# Tuning an antibody against a SUI1 homolog

How can an antibody grip helices on which charged and greasy side chains lie side by side? Covering leucine and methionine pays, but covering lysine or glutamate strips away water that polar partners must replace. This site, on the protein translation factor SUI1 homolog from Thermococcus sp. Bubb.Bath, posed both problems at once.

Target sequence: MPRIVNPLDEMLFKEVLKEQQRIRVYVERARYGKLKTIIEGIDDKEFDLDDIAKKLKAKLACGGTVKKGRIELQGDHRDRIKTLLGGLGFSEELIEVE

Starting antibody Fv: VH: EVQLVESGGGLVQPGGSLRLSCATSGFTFSDYTMSWVRQPPGKALEWLGFIRSKKKGETTEYSASVKGRFSISRDNSQSILYLQMNTLRAEDSATYYCARIDDISEEMDYWGQGTSVTVSS VL: DIVMTQSPSSLAVSAGEKVTMSCKSSQSRLEGVNLTGYLAWYQQKPGQSPKLLIYWGFIQESGVPDRFTGSGSGTDFTLTINGVQAEDLAVYYCKQNFIGHTFGGGTKLELK

Predicted structure:
Amino acid sequence: MPRIVNPLDEMLFKEVLKEQQRIRVYVERARYGKLKTIIEGIDDKEFDLDDIAKKLKAKLACGGTVKKGRIELQGDHRDRIKTLLGGLGFSEELIEVE
Amino acid sequence: EVQLVESGGGLVQPGGSLRLSCATSGFTFSDYTMSWVRQPPGKALEWLGFIRSKKKGETTEYSASVKGRFSISRDNSQSILYLQMNTLRAEDSATYYCARIDDISEEMDYWGQGTSVTVSS
Amino acid sequence: DIVMTQSPSSLAVSAGEKVTMSCKSSQSRLEGVNLTGYLAWYQQKPGQSPKLLIYWGFIQESGVPDRFTGSGSGTDFTLTINGVQAEDLAVYYCKQNFIGHTFGGGTKLELK
């Protein structure tokens, strides 16, 4: 049986886990020739993708949703997304923007 | 325009109690986490605690320095934030600020002007 | 609790100069933790309430002049004022919100 760990240590470990997320960012075509930005690779069992998407949408002034464990943002945000995810605590070194 | 106005400060004896109020306007009060911060004269800011928005359950968290002595509450119908301070000590003498916590940044984007509390015999 | 240490405690510069100030947490239990998404900078001018300048370590709050920039990562952060102006006379506080909220001790900026 694993030993119960201090709740603070569990929070600290989870934040370190955030630094280990390997993230892909790419675009797909949406309707009428528009683009959407896809963010995938964040473990949705450990992290709240809806909260992350909310913060990104606010900062980018765009629409978007979470589907199938991926964040989808209206428009092409490849030029800003690595920096914004870095601000949220994800490792920029592990973010592949295609 | 967002406004936060603290009141209820004053002179109180050690061991006494005081309740501060923060009247708010210009925003939907129940949607925001609200916080208290104090600043002793000439010293750094010190966070005291917050109370979460209605939809986040209005739960409270406190700094270790005041936990058990101070209590934060809110009246969403009147848009008023409260700080109940019990068992006051000389080191509680400070200017007390209320602040609104923005849901996106999770930082204090609007502050009141503060109310002064002096604890002395 | 998380302690944030600011340095220097005060400094004086001439208008137009570049200023940097430091905010660090050196507690061993934070080893490997990146506080960037939880780090903010506040400005408090004499006789005024604090004002949010920077959140998420480097994002400027609306209305903040471009001369204010935040940088750093992990547990080591810097506020830079690029071309200090007279109205920047203030005390600057960093603050973490990872576990509770903790302000640093402040850096007082004076103009020569």
């Amino acid at each position: 049986m694993p030993r119960i760990v201090n709740p603070l240590d569990e929070m600290l470990f989870k934040e370190v886990l955030k630094e280990q997320q390997r993230i892909r960012v790419y675009v797909e075509r949406a309707r009428y020739g528009k683009l959407k930005t896809i963010i995938e690779g964040i473990d949705d069992k450990e992290f709240d993708l809806d909260d992350i998407a909310k913060k990104l949408k606010a900062k980018l002034a765009c629409g978007g949703t979470v589907k199938k464990g991926r964040i989808e943002l209206q428009g092409d945000h490849r030029d800003r997304i690595k920096t914004l995810l870095g601000g949220l605590g994800f490792s920029e070194e592990l973010i592949e923007v295609e | 325009e967002v406004q936060l106005v603290e009141s209820g400060g004053g002179l109180v004896q050690p061991g006494g109690s005081l309740r501060l109020s923060c009247a708010t306007s210009g925003f939907t009060f129940s949607d925001y986490t609200m916080s208290w911060v104090r600043q002793p004269p000439g010293k750094a800011l010190e966070w005291l605690g917050f109370i979460r928005s209605k939809k986040k359950g209005e739960t409270t968290e406190y700094s270790a320095s005041v936990k058990g002595r101070f209590s934060i509450s809110r009246d969403n119908s009147q848009s008023i934030l409260y700080l109940q301070m019990n068992t006051l000590r000389a080191e509680d003498s400070a200017t007390y600020y209320c602040a609104r916590i923005d849901d996106i940044s999770e930082e204090m984007d609007y502050w009141g002007q503060g109310t002064s509390v002096t604890v002395s015999s | 609790d998380i302690v944030m240490t600011q340095s220097p405690s005060s400094l004086a510069v001439s208008a137009g100069e570049k200023v940097t100030m430091s905010c660090k947490s050196s507690q061993s239990r934070l080893e490997g933790v990146n506080l960037t998404g939880y780090l903010a900078w506040y400005q408090q001018k004499p006789g005024q309430s604090p004002k949010l300048l920077i959140y998420w370590g480097f994002i400027q709050e609306s209305g903040v002049p471009d001369r204010f920039t935040g940088s750093g990562s992990g547990t080591d952060f810097t506020l830079t004022i690029n071309g200090v102006q007279a109205e920047d006379l203030a005390v600057y506080y960093c603050k973490q919100n990872f576990i509770g909220h903790t302000f640093g001790g402040g850096t007082k900026l004076e103009l020569k």

Every structure and binding outcome here was computed, not measured. Numbering runs sequentially along each chain. Antibody residues carry VH or VL, and unprefixed residues belong to the target.

## VL W56D

VL W56, in CDR-L2, lay against K55, K59 and L88. In a word, the prediction for VL W56D was "worse". The mutant had no reliable pose. Aspartate might seem a natural partner for lysines, but it probably could not replace the broad ring covering their hydrocarbon stems and the leucine.

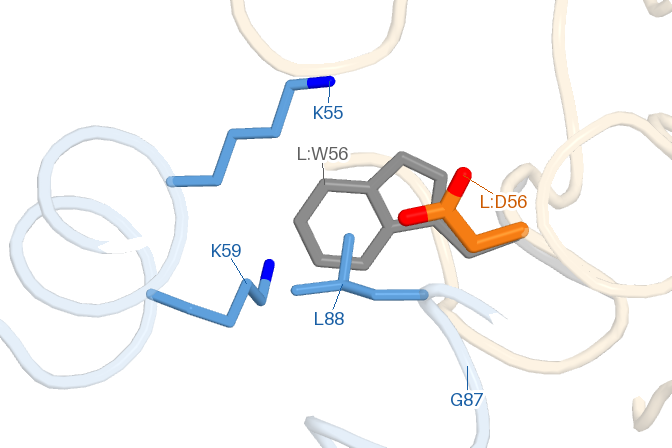
VL W56D overlaid on the earlier pose near K55, K59, G87 and L88, with the old side chain gray, the new one orange and target residues blue. Throughout, dashed lines are the polar contacts of just the one model drawn; the discussion ignores those that don't recur across predictions.

## VL V33F and VL Y55Q

VL V33, in CDR-L1, touched L12, while the framework residue VL Y55 hydrogen-bonded to K59. With both swaps made, predicted binding went down, and the placement became uncertain. Phenylalanine may have crowded the helix, or glutamine may have missed the lysine.

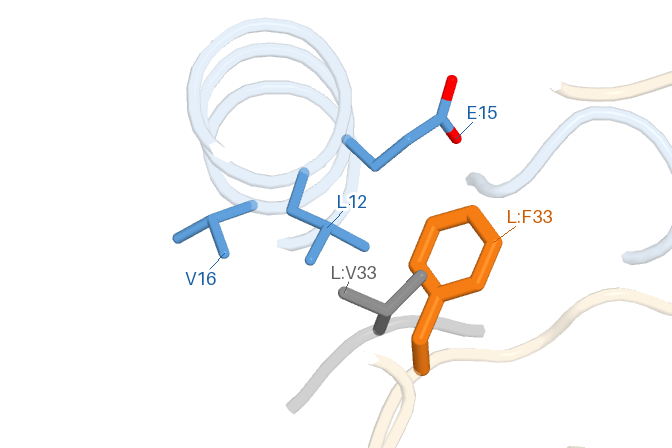
VL V33F near L12, E15 and V16.

## VL I59Y

VL I59, in CDR-L2, rested on K59. After VL I59Y, the predicted affinity was lower. No trustworthy pose emerged, but a long, rigid ring may have fitted poorly where a compact side chain had met the lysine.

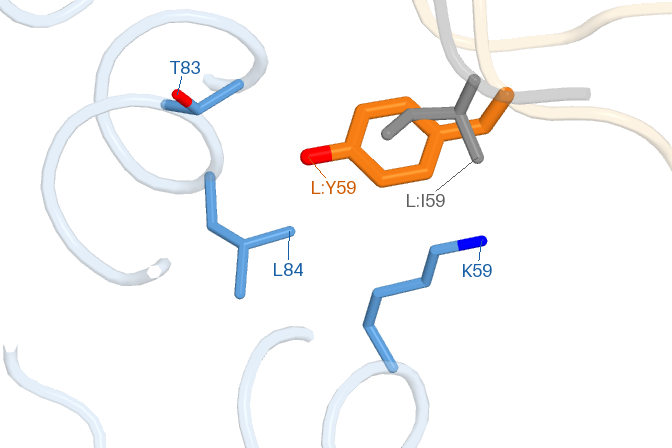
VL I59Y near K59, T83 and L84.

## VL R29Y and VL N34Q

In CDR-L1, VL R29 leaned on L8, and VL N34 both touched and hydrogen-bonded to E19. The computed verdict on this pair was "worse", with no dependable pose. Glutamine's extra carbon could have displaced the amide, though trading flexible arginine for tyrosine could equally have been responsible.

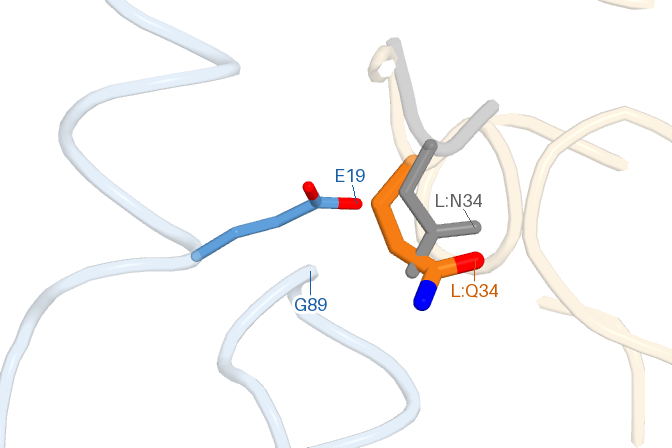
VL N34Q near E19 and G89.

## VL G37S

VL G37, in CDR-L1, shared a backbone-to-backbone hydrogen bond with G87. When it became serine, predicted binding went up, and this mutant became the best design so far.

The serine hydrogen-bonded to the backbone of G87, L88 and G89 and packed against L88. A helix ends here, and such ends expose carbonyls that a small hydroxyl can satisfy, which plausibly explained the gain. Elsewhere, VL R29 gained a salt bridge with D9, while VL Y38 lost its hydrogen bond to K18.

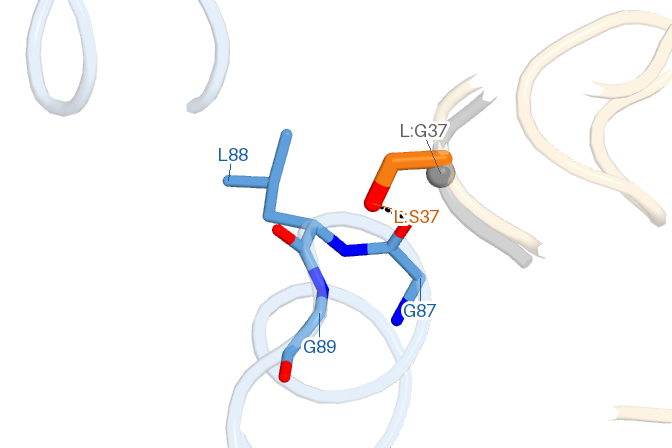
VL G37S near G87, L88 and G89.

## VL V33L and VL F98V

VL V33 now touched L12 and E15, and VL F98, in CDR-L3, covered M11, L12 and E15. After these swaps, the modelled affinity was lower than for the VL G37S design, and the pose was unreliable. Valine probably covered less of the greasy patch than the ring had, although the longer leucine may also have interfered.

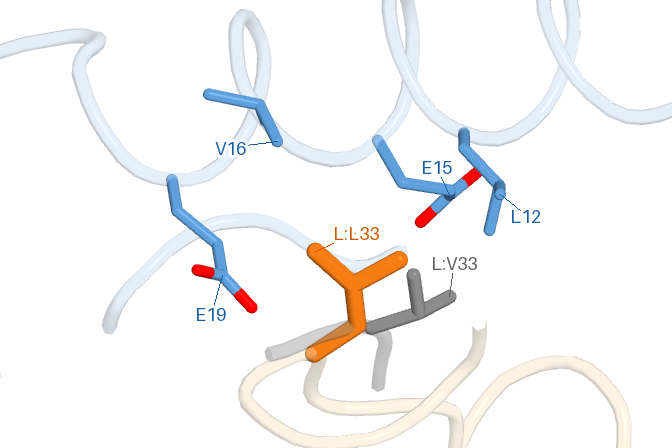
VL V33L near L12, E15, V16 and E19.

## VH I104V and VL W56S

VH I104, in CDR-H3, sat against K54, K55 and A58, and VL W56 against K55 and L88. One word summed up the prediction: "worse". The model could not place this mutant securely. Both swaps removed hydrocarbon around K55, so lost packing was a likely cause.

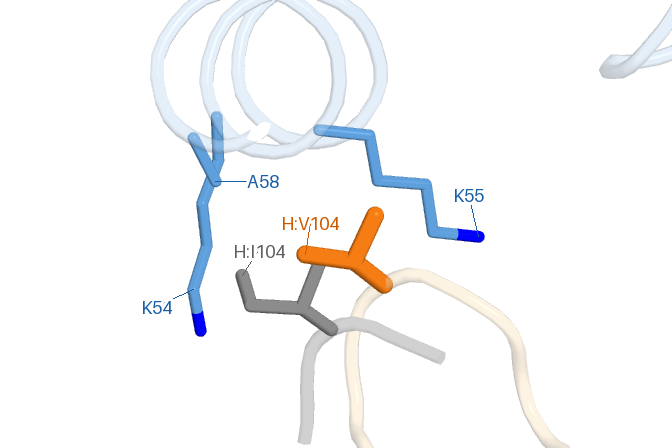
VH I104V near K54, K55 and A58.

## VL R29L and VL L30H

VL R29 touched L8 and paired with D9, while VL L30 only grazed L12. With both replaced, predicted binding fell sharply and no convincing pose remained. Leucine could not keep the salt bridge, and histidine may have disturbed the loop's own packing.

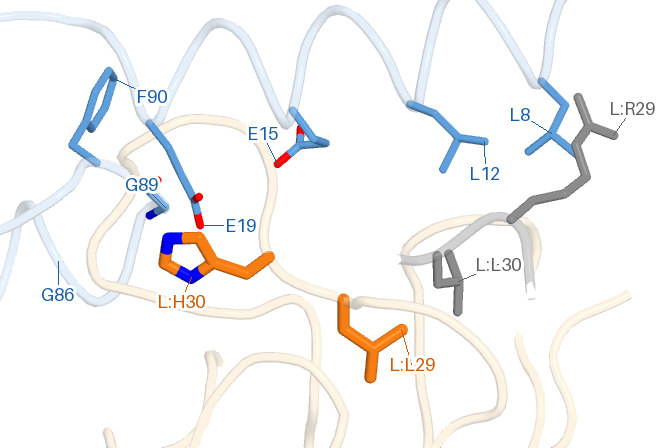
VL R29L and VL L30H overlaid on the earlier pose near L8, L12, E15 and E19.

## VH I104F and VL F58W

VH I104 contacted K54, K55 and A58, while VL F58, in CDR-L2, lay on T83 and G87. After these swaps, the expected affinity was far lower, and the arrangement was uncertain. Both added bulk against helices, and either could have held the antibody away.

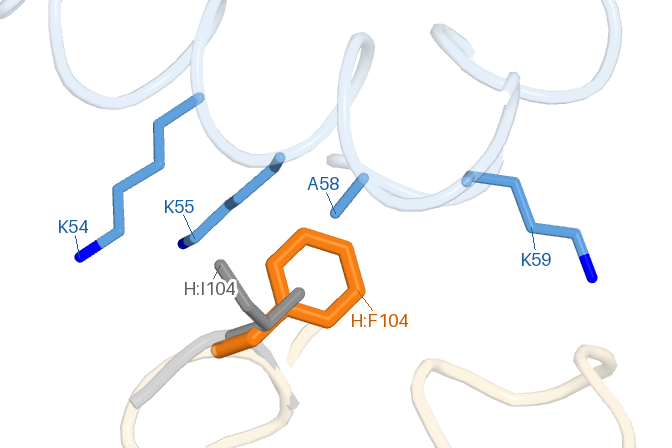
VH I104F near K54, K55, A58 and K59.

## VL R29M and VL F58L

VL R29 met L8 and D9, and VL F58 met T83 and G87. In short, the prediction was "much worse", without a credible pose. Methionine kept a long chain but lacked the charge for D9, while leucine shrank the contact surface and offered no polar interaction in return. Their separate effects were unknown.

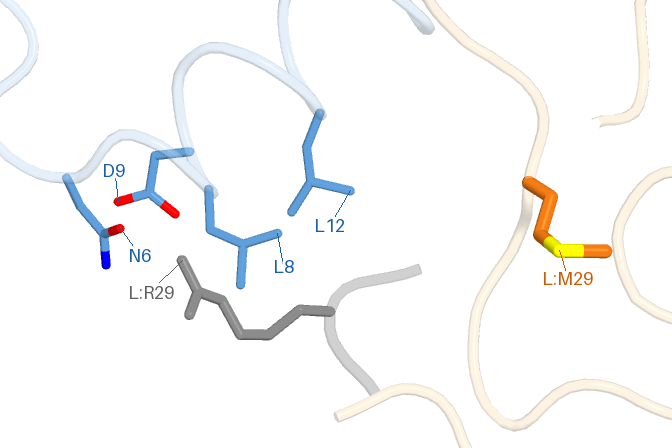
VL R29M overlaid on the earlier pose near N6, L8, D9 and L12.

## VL L30G and VL F98W

VL L30 brushed L12, and VL F98 spanned M11, L12 and E15. Making both swaps sent predicted binding steeply down and left the pose unresolved. Glycine may have loosened CDR-L1, or tryptophan may have overfilled the space that phenylalanine had occupied.

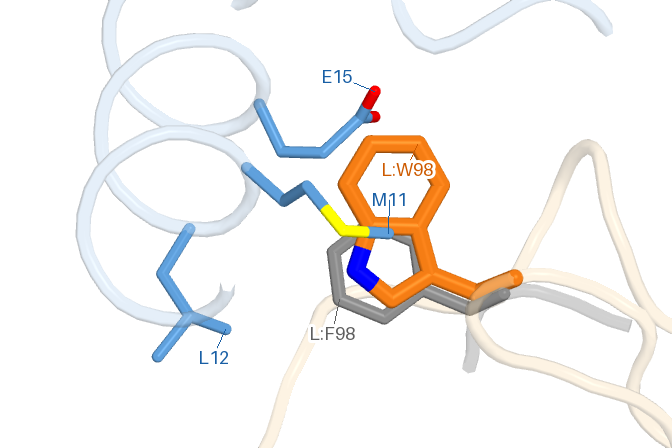
VL F98W overlaid on the earlier pose near M11, L12 and E15.

## VH I104H

The isoleucine at VH 104 nestled against A58 and the neighboring K54 and K55. After VH I104H, the computed affinity was far lower, with no reliable placement. This single swap showed that the position mattered. A flat, polar ring probably made a poor match for a methyl group and lysine stems.

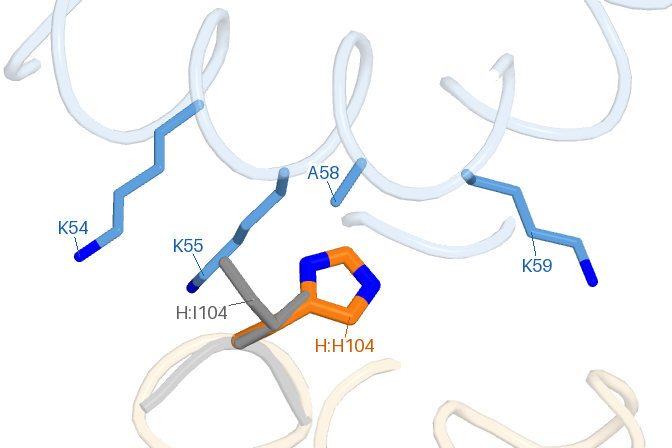
VH I104H overlaid on the earlier pose near K54, K55, A58 and K59.

## VH I104Y

Here tyrosine replaced the same isoleucine beside K54, K55 and A58. The modelled result, briefly put, was "much worse", and the pose was doubtful. Together with the histidine and phenylalanine mutants, this suggested that rings did not suit the space.

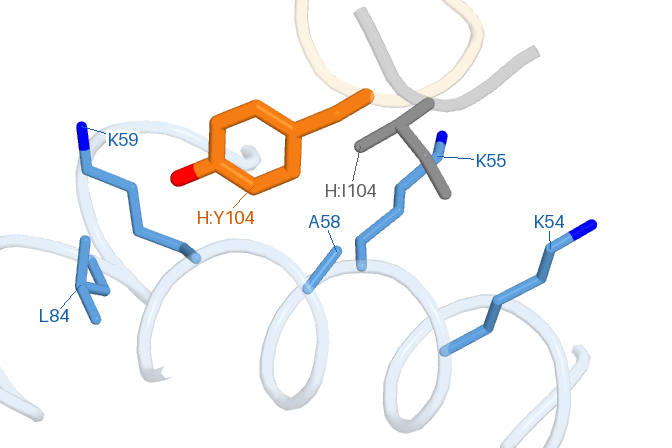
VH I104Y near K54, K55, A58, K59 and L84.

## VH I104L and VL F98D

These swaps altered the contact of VH I104 with K54, K55 and A58, and that of VL F98 with M11, L12 and E15. With both in place, predicted binding dropped sharply, and no firm pose was found. Aspartate put a negative charge by a greasy patch and a glutamate, a likely penalty. Leucine's different branching may also have mattered, but the pair could not establish that.

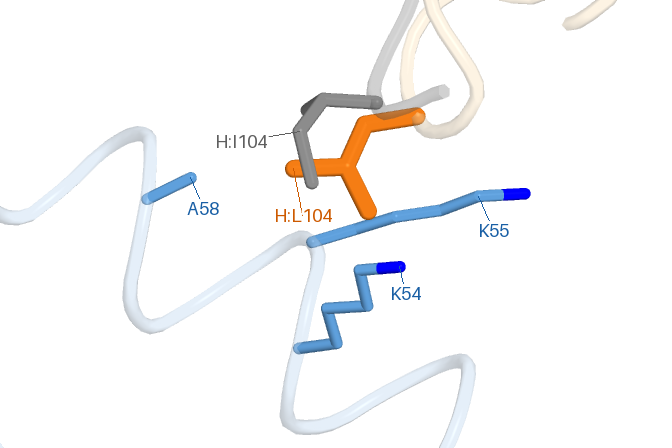
VH I104L overlaid on the earlier pose near K54, K55 and A58.

## VH E106D and VL F58K

VH E106, in CDR-H3, formed a salt bridge with K55, and VL F58 rested on T83 and G87. After these swaps, the predicted affinity was far higher, and both joined VL G37S in the best design so far.

VH D106 kept the bridge to K55 with a shorter side chain. VL K58 lay along T83 and G86 and formed a new salt bridge with E92, which neither tryptophan nor leucine could have offered. That bridge was an attractive explanation, but neither swap was tested alone. VL T36 also gained contact with G87, while the VL S37 side chain lost its hydrogen bonds to G87, L88 and G89.

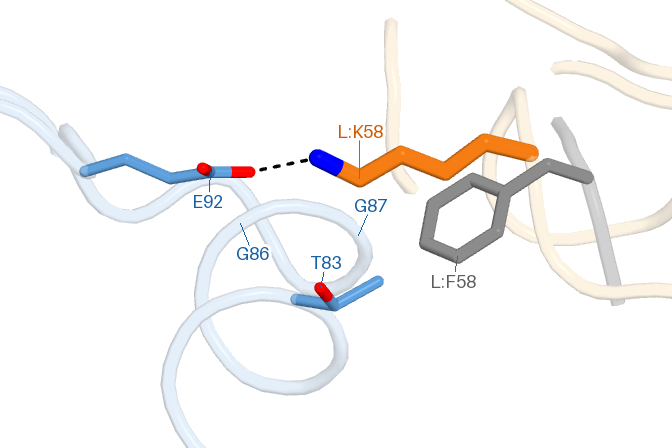
VL F58K near T83, G86, G87 and E92.

## VL G32L and VL W56A

VL G32, in CDR-L1, lay just within reach of V16 and E19, while VL W56 covered K55, G87 and L88. The prediction came down to "much worse", with no dependable pose. Alanine, like aspartate and serine before it, probably left the tryptophan's space unfilled, although leucine could also have strained the loop.

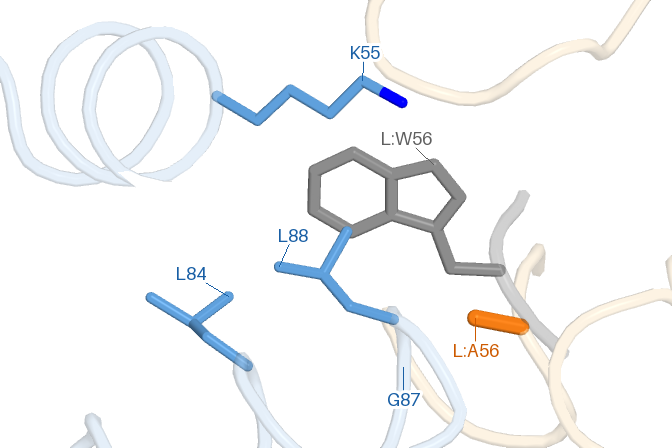
VL W56A near K55, L84, G87 and L88.

## The resulting design

The best design overall carried VL G37S, VH E106D and VL F58K. It was predicted to bind far better than the starting antibody, though its modelled interface was only moderately confident.

Final sequences: VH: EVQLVESGGGLVQPGGSLRLSCATSGFTFSDYTMSWVRQPPGKALEWLGFIRSKKKGETTEYSASVKGRFSISRDNSQSILYLQMNTLRAEDSATYYCARIDDISDEMDYWGQGTSVTVSS VL: DIVMTQSPSSLAVSAGEKVTMSCKSSQSRLEGVNLTSYLAWYQQKPGQSPKLLIYWGKIQESGVPDRFTGSGSGTDFTLTINGVQAEDLAVYYCKQNFIGHTFGGGTKLELK

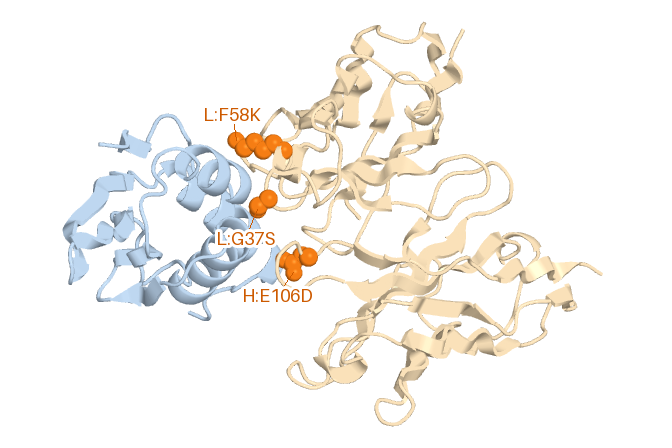
The whole final complex, with the target pale blue, the binder pale orange and side chains that differ from the start as orange spheres.

## What this target wants

The predictions favored fitted hydrophobic contacts bordered by complementary charges. Single swaps supported keeping isoleucine at VH 104 against K54, K55 and A58, tryptophan at VL 56 over K55 and L88, and isoleucine at VL 59 beside K59. Paired swaps more tentatively supported VL V33 and VL F98 on the patch around L12.

Around these, the favored design set VH D103 against K54, VH D106 against K55 and VL K58 against E92. VL N34 and VL Y38 supplied hydrogen bonds to E19 and E15. A small serine suited VL 37 at the helix end, where it ultimately kept a backbone bond to G87 and packed against L88.

The predictions argued against rings at VH 104 or VL 59 and small side chains at VL 56, and less firmly against replacing VL R29 or VL F98. Added charge looked useful where it reached a partner while preserving packing, and costly where it replaced a broad hydrophobic contact.